Interviewer: The target is an HPr-rel-A system PqqD family protein from Alphaproteobacteria: MPDPAYRAAPPGALRVEPLGEVTAIFDRRSVQTHLVVSPMPEILEAMGTGDCDAATLAARLAARFDLDGAADVGAILNERLGELAAMGLVERA

The starting antibody Fv, numbered sequentially along each chain, is: VH: QVQLVETGGGLVQPGGSLRLSCEASEIAYIYYQDTWVRQAPGKGLEWVSLIKSSGRTYLSDSLKGRFTVSRDNSKNTMNLEMNSLRAGDTAVYYCARIEYPIGSLKNVWGQGTTVTVSS VL: AIQLTQSPSSLSASVGDRVTITCQATHDNGIYFNWYQQKPGKAPKLLIYDGSNLQTGVPSRFSGSGFGTTFTFTISSLQPEDIATYFCHQEAPNQWIFGPGTKVEIK

This is the structural model for those sequences.
Amino acid sequence: MPDPAYRAAPPGALRVEPLGEVTAIFDRRSVQTHLVVSPMPEILEAMGTGDCDAATLAARLAARFDLDGAADVGAILNERLGELAAMGLVERA
Amino acid sequence: QVQLVETGGGLVQPGGSLRLSCEASEIAYIYYQDTWVRQAPGKGLEWVSLIKSSGRTYLSDSLKGRFTVSRDNSKNTMNLEMNSLRAGDTAVYYCARIEYPIGSLKNVWGQGTTVTVSS
Amino acid sequence: AIQLTQSPSSLSASVGDRVTITCQATHDNGIYFNWYQQKPGKAPKLLIYDGSNLQTGVPSRFSGSGFGTTFTFTISSLQPEDIATYFCHQEAPNQWIFGPGTKVEIK
């Protein structure tokens, strides 16, 4: 079976402001502000614009954001995508 | 803004060894890569090695066994140990850093140091 | 292993011309794609990162686009200071990959 694809909010929907260890994400669509910590901002950035499957996302994260020490990258990534989806910041494509 | 300075280049005989160093003027952002890239005279860019923020190292497959890369955090330096040098290793060797702050990307290169392998 | 090709290998154009360089990868691996400029005797300089993002301080006449295995770099109006060799580049989890370069000259 093909890997499921995900996509982040469309360009211009989010305003992302790093505030040290916490990042504020304002969603213009819902008028909500989310406060998140790593790796949530990094995941959203690595998804880019358009559809992104989990394998591609894992490779992008591995390239720039170090996955060293993560014993179960797939499970961690799926859990973080679920949290982002609950915030409305990510959806299944 | 960070500056990178390469040292250690020079003339060396085939089969010889040389150690290059790249000193950074600032500590890197938490997510970054430090790299060695070489360029033979009149040729394109060839990736040599990288070190990730975790300390994990990677080398070009063709150079494994002859080159090693390491970092000395106390001196804020990256080193490239080159052994069993060949004429084909003649090049300008650059070090470079990419840093990944959220929403942007910072990239800096050194001026390069020249390695000449000649009998 | 993934390789990058570039076309053309060299070109000559007039000031004000639109210049287009194409980079092709042997596989679509979905990794980050960048463009560097290198002037003779100088270190490379990053112009475009992640396919289409303009690096800070880079003139807006430079642009990039593409997806999958084909990526395009464009100079909308060639200037004398744009004489250089342009390299496409990919970041992968365990290596960097460079294209062979495209030399751009003014007629």

Designer: All structures and binding effects here are computed predictions, not measurements.

Interviewer: What happens with VH p.Tyr31Asp and VL p.Ile31Leu?

Designer: The modelled interface improves. In CDR-H1, the tyrosine lies against target Glu42 and Phe65, whereas aspartate keeps only Phe65. In CDR-L1, leucine retains isoleucine's contact with target Ala59 and adds Arg60, so its different branching may suit that helical surface. Either edit could be responsible, and both enter the current lead.

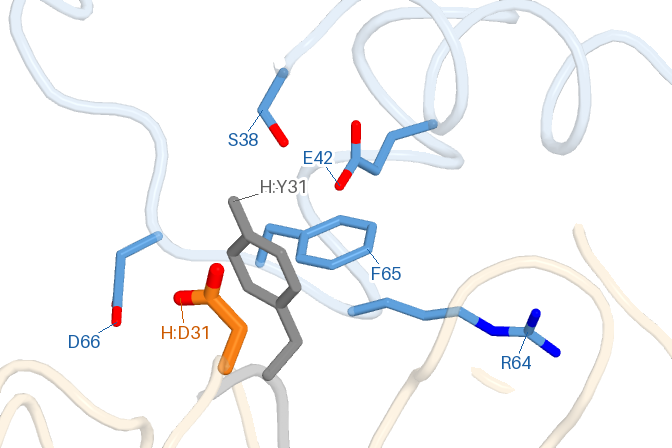
VH p.Tyr31Asp near target Glu42 and Phe65, with the old side chain gray, the new one orange and target residues blue. Only one of the repeated predictions is pictured each time, with dashes for its possible hydrogen bonds; a bond that most other predictions lack is treated as absent in the text.

Interviewer: And VH p.Gly103Thr with VL p.Tyr32Asn?

Designer: Predicted affinity is much lower. Threonine in CDR-H3 reaches target Val16 and Pro18 but loses glycine's backbone hydrogen bond to Glu45. VL Asn32 bonds to the backbone of target Ala46 and still meets Arg60, yet gives up Arg64. A broad ring probably covers those long arginines better than a short amide.

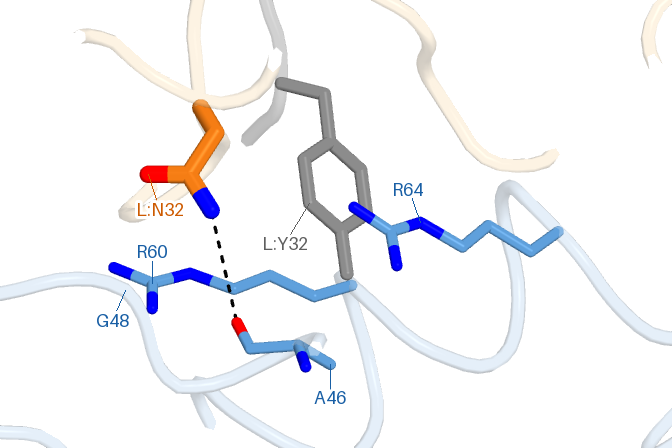
VL p.Tyr32Asn with target Ala46, Arg60 and Arg64.

Interviewer: How does VH p.Ser54Asn fare alongside VH p.Tyr100Pro?

Designer: This variant is expected to reduce affinity. In CDR-H2, asparagine keeps the backbone bond to target Asp66 but trades serine's side-chain bond there for one to Asp68. Proline still contacts target Arg64 and Phe65, as the tyrosine does, though with less surface to offer. The current lead stays.

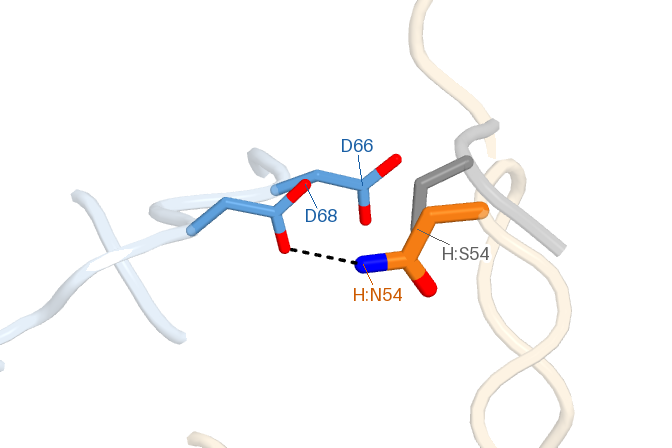
VH p.Ser54Asn beside target Asp66 and Asp68.

Interviewer: What about VH p.Gln33Asn and VL p.Asn29Asp?

Designer: Together they are predicted to be helpful, and both are kept. The shorter VH amide preserves the hydrogen bond to the backbone of target Ala63. VL position 29 goes from no stable contact to grazing target Thr56. VH Arg56 also gains a salt bridge to target Asp68, which may contribute more than either local change.

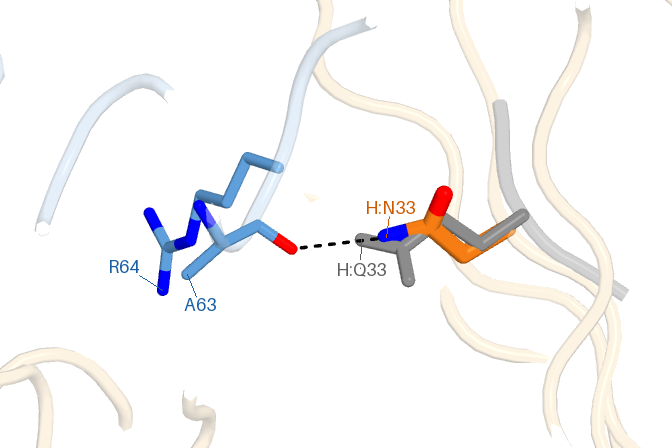
VH p.Gln33Asn near target Ala63 and Arg64.

Interviewer: Suppose we take VH p.Ile102Ala and VL p.Gly30Trp.

Designer: The modelled interface deteriorates sharply. VH Ile102 rests on target Pro18, Pro41 and Glu42, while alanine only brushes Pro18 and Glu45. Tryptophan keeps the backbone bond to target Arg60 and adds contacts with Gly50, Asp51 and Thr56. Those apparently cannot replace the lost nonpolar packing, though the bulky ring may carry its own cost.

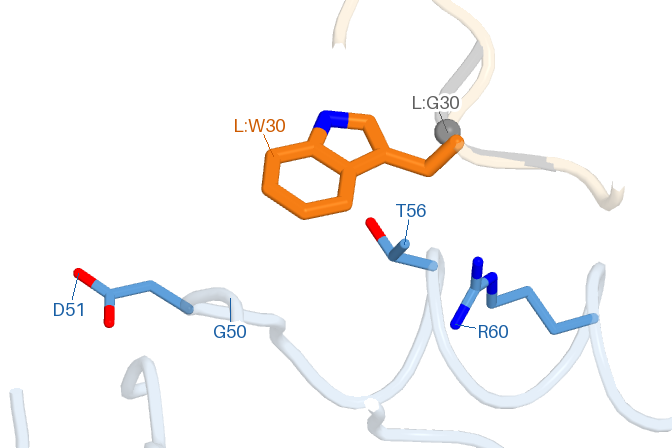
VL p.Gly30Trp among target Gly50, Asp51, Thr56 and Arg60.

Interviewer: What comes of VH p.Ile98Met with VL p.Gly30Ser?

Designer: Predicted affinity is higher, and this variant becomes the current lead. The contacts don't explain why. Neither isoleucine nor methionine at VH 98 engages the target consistently, and serine makes the same backbone bond to target Arg60 as glycine.

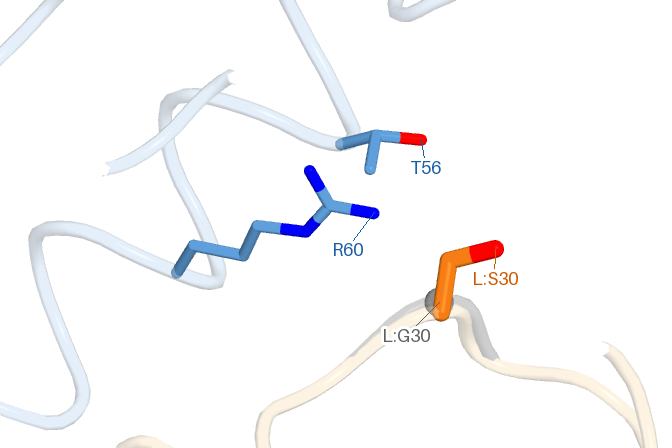
VL p.Gly30Ser near target Thr56 and Arg60.

Interviewer: And the neighbouring edits VL p.Leu31Gln and VL p.Tyr32Thr?

Designer: They are predicted to be very harmful. Glutamine leaves target Ala59 and Arg60 for Thr56, and threonine keeps Arg60 but loses Arg64. The pose shifts, breaking the VH Asn33 bond to target Ala63 and bringing VH Asp31 close to the like charges of target Glu42 and Glu45. The original pair seems to help seat the whole antibody.

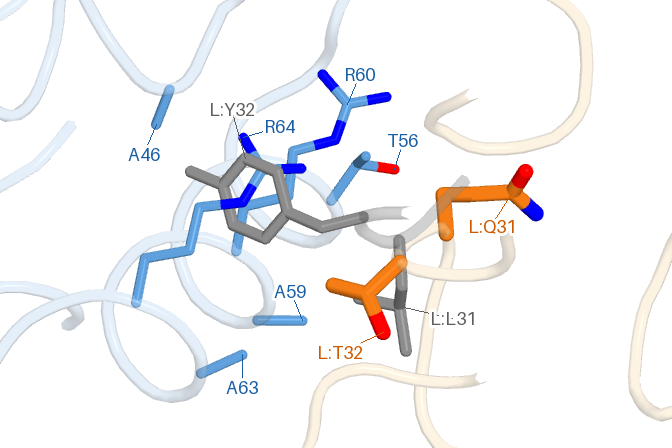
VL p.Leu31Gln and p.Tyr32Thr with target Thr56, Ala59, Arg60 and Arg64.

Interviewer: What if VL p.Tyr32Asn is paired with VH p.Tyr100Asn?

Designer: That is expected to reduce affinity greatly. VH 100 loses its hold on target Arg64 and Phe65. VL Asn32 hydrogen-bonds to target Arg60 and the Ala46 backbone, but again leaves Arg64. Both rings flanking that arginine are gone, and the new polar bonds look like poor compensation.

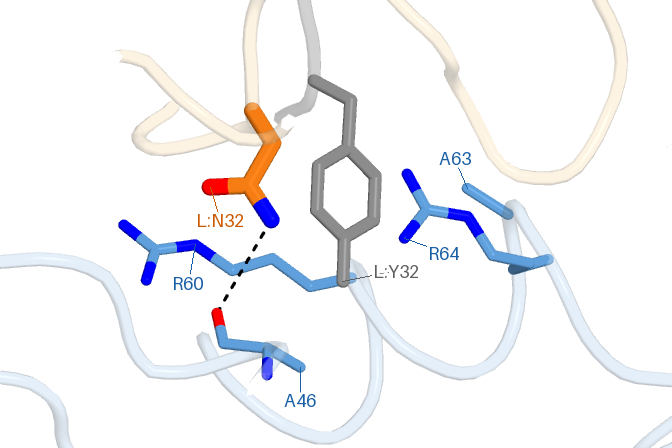
VL p.Tyr32Asn with target Ala46, Arg60, Ala63 and Arg64.

Interviewer: How about VH p.Ile102Arg and VL p.Pro93Gln?

Designer: Predicted affinity is far lower. Arginine forms a salt bridge with target Glu42 and a hydrogen bond to Thr23, but drops isoleucine's contact with Pro18. In CDR-L3, glutamine keeps only Ala62 of the two target alanines that proline touches, and VL Ser30 loses its bond to target Arg60. Polar groups may be ill suited to these partly nonpolar patches, even with a complementary charge nearby.

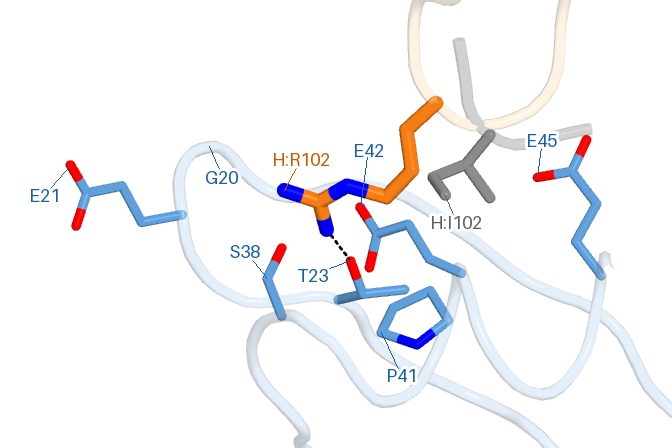
VH p.Ile102Arg near target Thr23, Pro41 and Glu42.

Interviewer: Where do VL p.Ser30Asp and VL p.Asp50Leu take us?

Designer: To a modelled interface that deteriorates severely. VL Asp30 keeps the backbone bond to target Arg60 and adds a salt bridge. In CDR-L2, however, leucine merely lies against target Glu45 and Arg64, where aspartate pairs with the arginine's charge. VL Glu91 loses its own bridge to Arg64, and VH Gly103 its bond to Glu45. Leaving Arg64 without these acidic partners is the likely cost.

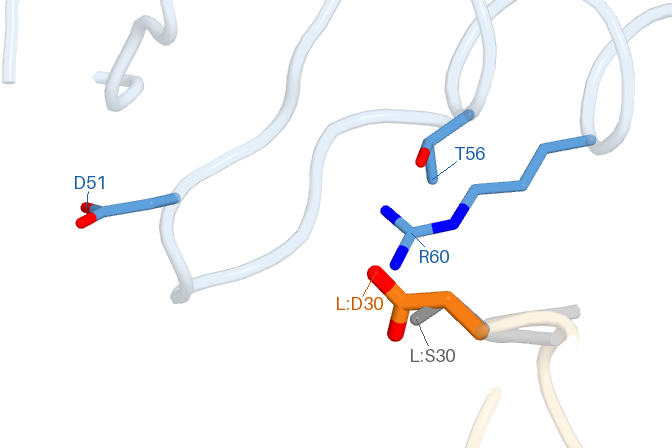
VL p.Ser30Asp with target Asp51, Thr56 and Arg60.

Interviewer: What is the effect of VH p.Asn33Asp plus VL p.Leu31Pro?

Designer: The pair is predicted to be strongly harmful. Aspartate lacks asparagine's donor group, loses the bond to the target Ala63 backbone and only skims Arg64. Proline keeps target Arg60 but not Ala59, and may distort CDR-L1, since VL Ser30 loses its backbone bond. VH Asp31 and Tyr100 also come away from target Phe65.

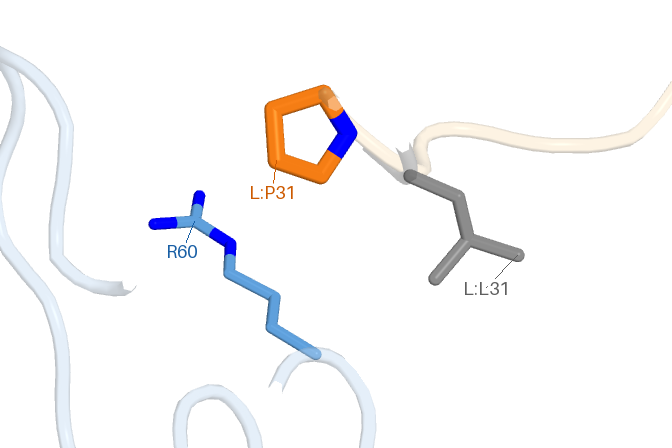
VL p.Leu31Pro beside target Arg60, with the old binder laid onto the new pose.

Interviewer: And VH p.Ser54Ala with VH p.Pro101Arg?

Designer: Predicted affinity is lower. Alanine retains the packing and backbone bond at target Asp66 but has no hydroxyl for the second bond, which asparagine also loses. Arginine at VH 101 only grazes target Glu45, just like proline, so its charge finds no salt bridge.

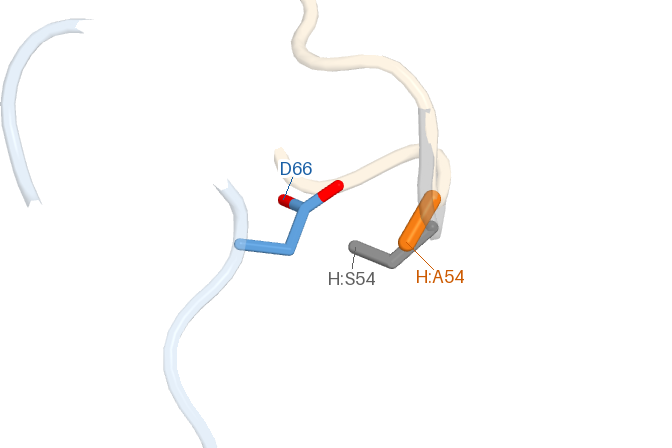
VH p.Ser54Ala beside target Asp66.

Interviewer: What do VH p.Lys52Gln and VL p.Ala92Tyr do?

Designer: They are expected to reduce affinity. Lysine bonds to the backbone of target Ala62 and Ala63, near a helix end where exposed carbonyls tend to welcome a positive charge. Glutamine bonds to the Phe65 backbone instead, and VH Ser54 loses its backbone bond to target Asp66. Tyrosine at VL 92, like alanine, hardly meets target Ala63.

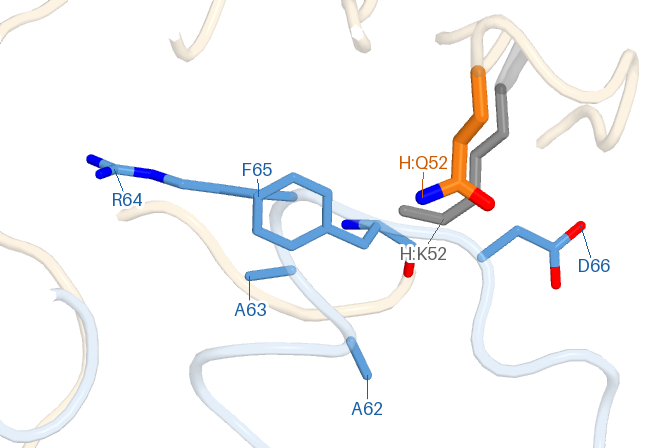
VH p.Lys52Gln with target Ala62, Ala63, Phe65 and Asp66.

Interviewer: How do VH p.Gly103Phe and VL p.Asp50Glu compare with the current lead?

Designer: The modelled interface deteriorates. Phenylalanine keeps the backbone bond to target Glu45 and adds packing against Val16, Leu44 and Glu45, though VH Ile102 loses Glu42. Glutamate preserves the salt bridge to target Arg64, but its longer side chain comes near Glu45. That repulsion may offset the ring's new contacts.

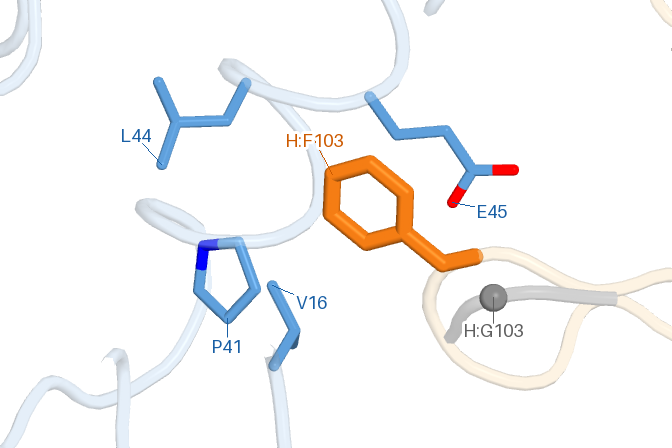
VH p.Gly103Phe among target Val16, Leu44 and Glu45.

Interviewer: What about VH p.Arg56Ala and VL p.Tyr32Phe?

Designer: These are predicted to be harmful. Alanine gives up both the packing and the salt bridge with target Asp68. Phenylalanine keeps tyrosine's contacts with target Arg60 and Arg64 and adds Ala46. The missing salt bridge is therefore the more obvious suspect, although the lost hydroxyl could matter too.

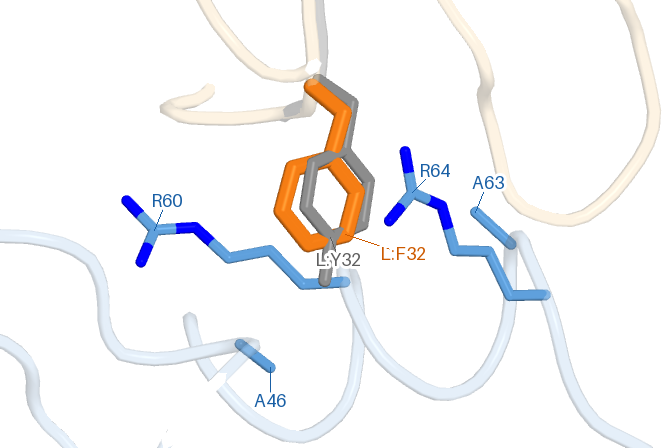
VL p.Tyr32Phe with target Ala46, Arg60 and Arg64.

Interviewer: And VL p.Asn34Tyr with VL p.Pro93Val?

Designer: Predicted affinity is lower. Tyrosine hydrogen-bonds to target Arg64, which asparagine scarcely reaches, and valine keeps proline's contacts with target Ala59 and Ala62. The only contact lost is the VH Ser54 backbone bond to target Asp66, so the local changes offer no clear explanation.

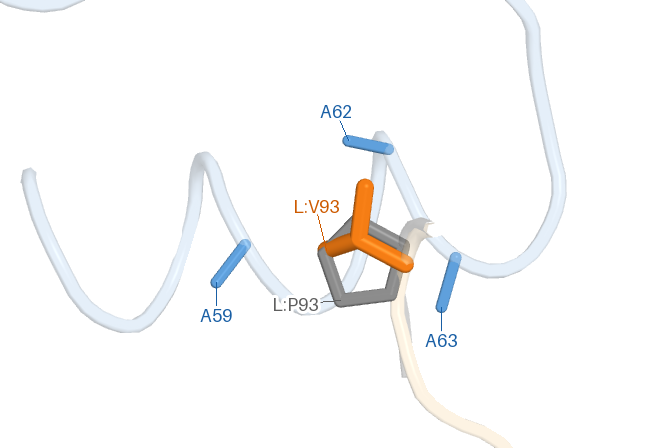
VL p.Pro93Val near target Ala59, Ala62 and Ala63.

Interviewer: Which design comes out best overall?

Designer: The one carrying VH p.Tyr31Asp, p.Gln33Asn and p.Ile98Met with VL p.Asn29Asp, p.Gly30Ser and p.Ile31Leu. Its predicted affinity is much higher than the starting design's, and its interface is modelled with confidence.

Its sequence is: VH: QVQLVETGGGLVQPGGSLRLSCEASEIAYIDYNDTWVRQAPGKGLEWVSLIKSSGRTYLSDSLKGRFTVSRDNSKNTMNLEMNSLRAGDTAVYYCARMEYPIGSLKNVWGQGTTVTVSS VL: AIQLTQSPSSLSASVGDRVTITCQATHDDSLYFNWYQQKPGKAPKLLIYDGSNLQTGVPSRFSGSGFGTTFTFTISSLQPEDIATYFCHQEAPNQWIFGPGTKVEIK

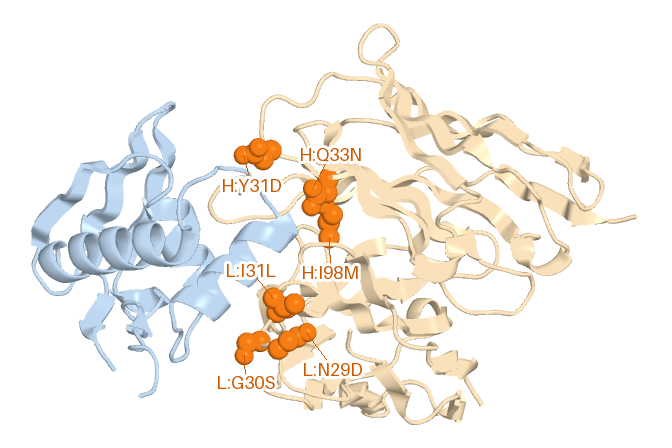
The whole final complex, with the target pale blue, the binder pale orange and side chains that differ from the start as orange spheres.

Interviewer: So what does this target want from a binder?

Designer: The edits come in pairs, so single-position preferences are inferences. The predictions favor surrounding target Arg64 with aromatic rings at VH 100 and VL 32 and acids at VL 50 and 91, with the shorter aspartate at 50. Along the same helix, they favor leucine at VL 31 and proline at VL 93 over target Ala59, and a small, neutral serine at VL 30, whose backbone bonds to target Arg60.

The target backbone at Ala62 and Ala63 suits donors, namely VH Lys52 and Asn33. The acidic loop beyond suits the VH Ser54 hydroxyl at target Asp66 and the VH Arg56 charge at target Asp68. In CDR-H3, the predictions favor nonpolar Ile102 against target Pro18 and Pro41, with Gly103 offering its backbone to target Glu45.

They disfavor swapping the rings for small polar residues, removing hydrogen-bond donors, and crowding acids near target Glu42 and Glu45. Above all, avoid buying a new contact at the expense of this network: the predicted gains here come from variants that leave it largely intact.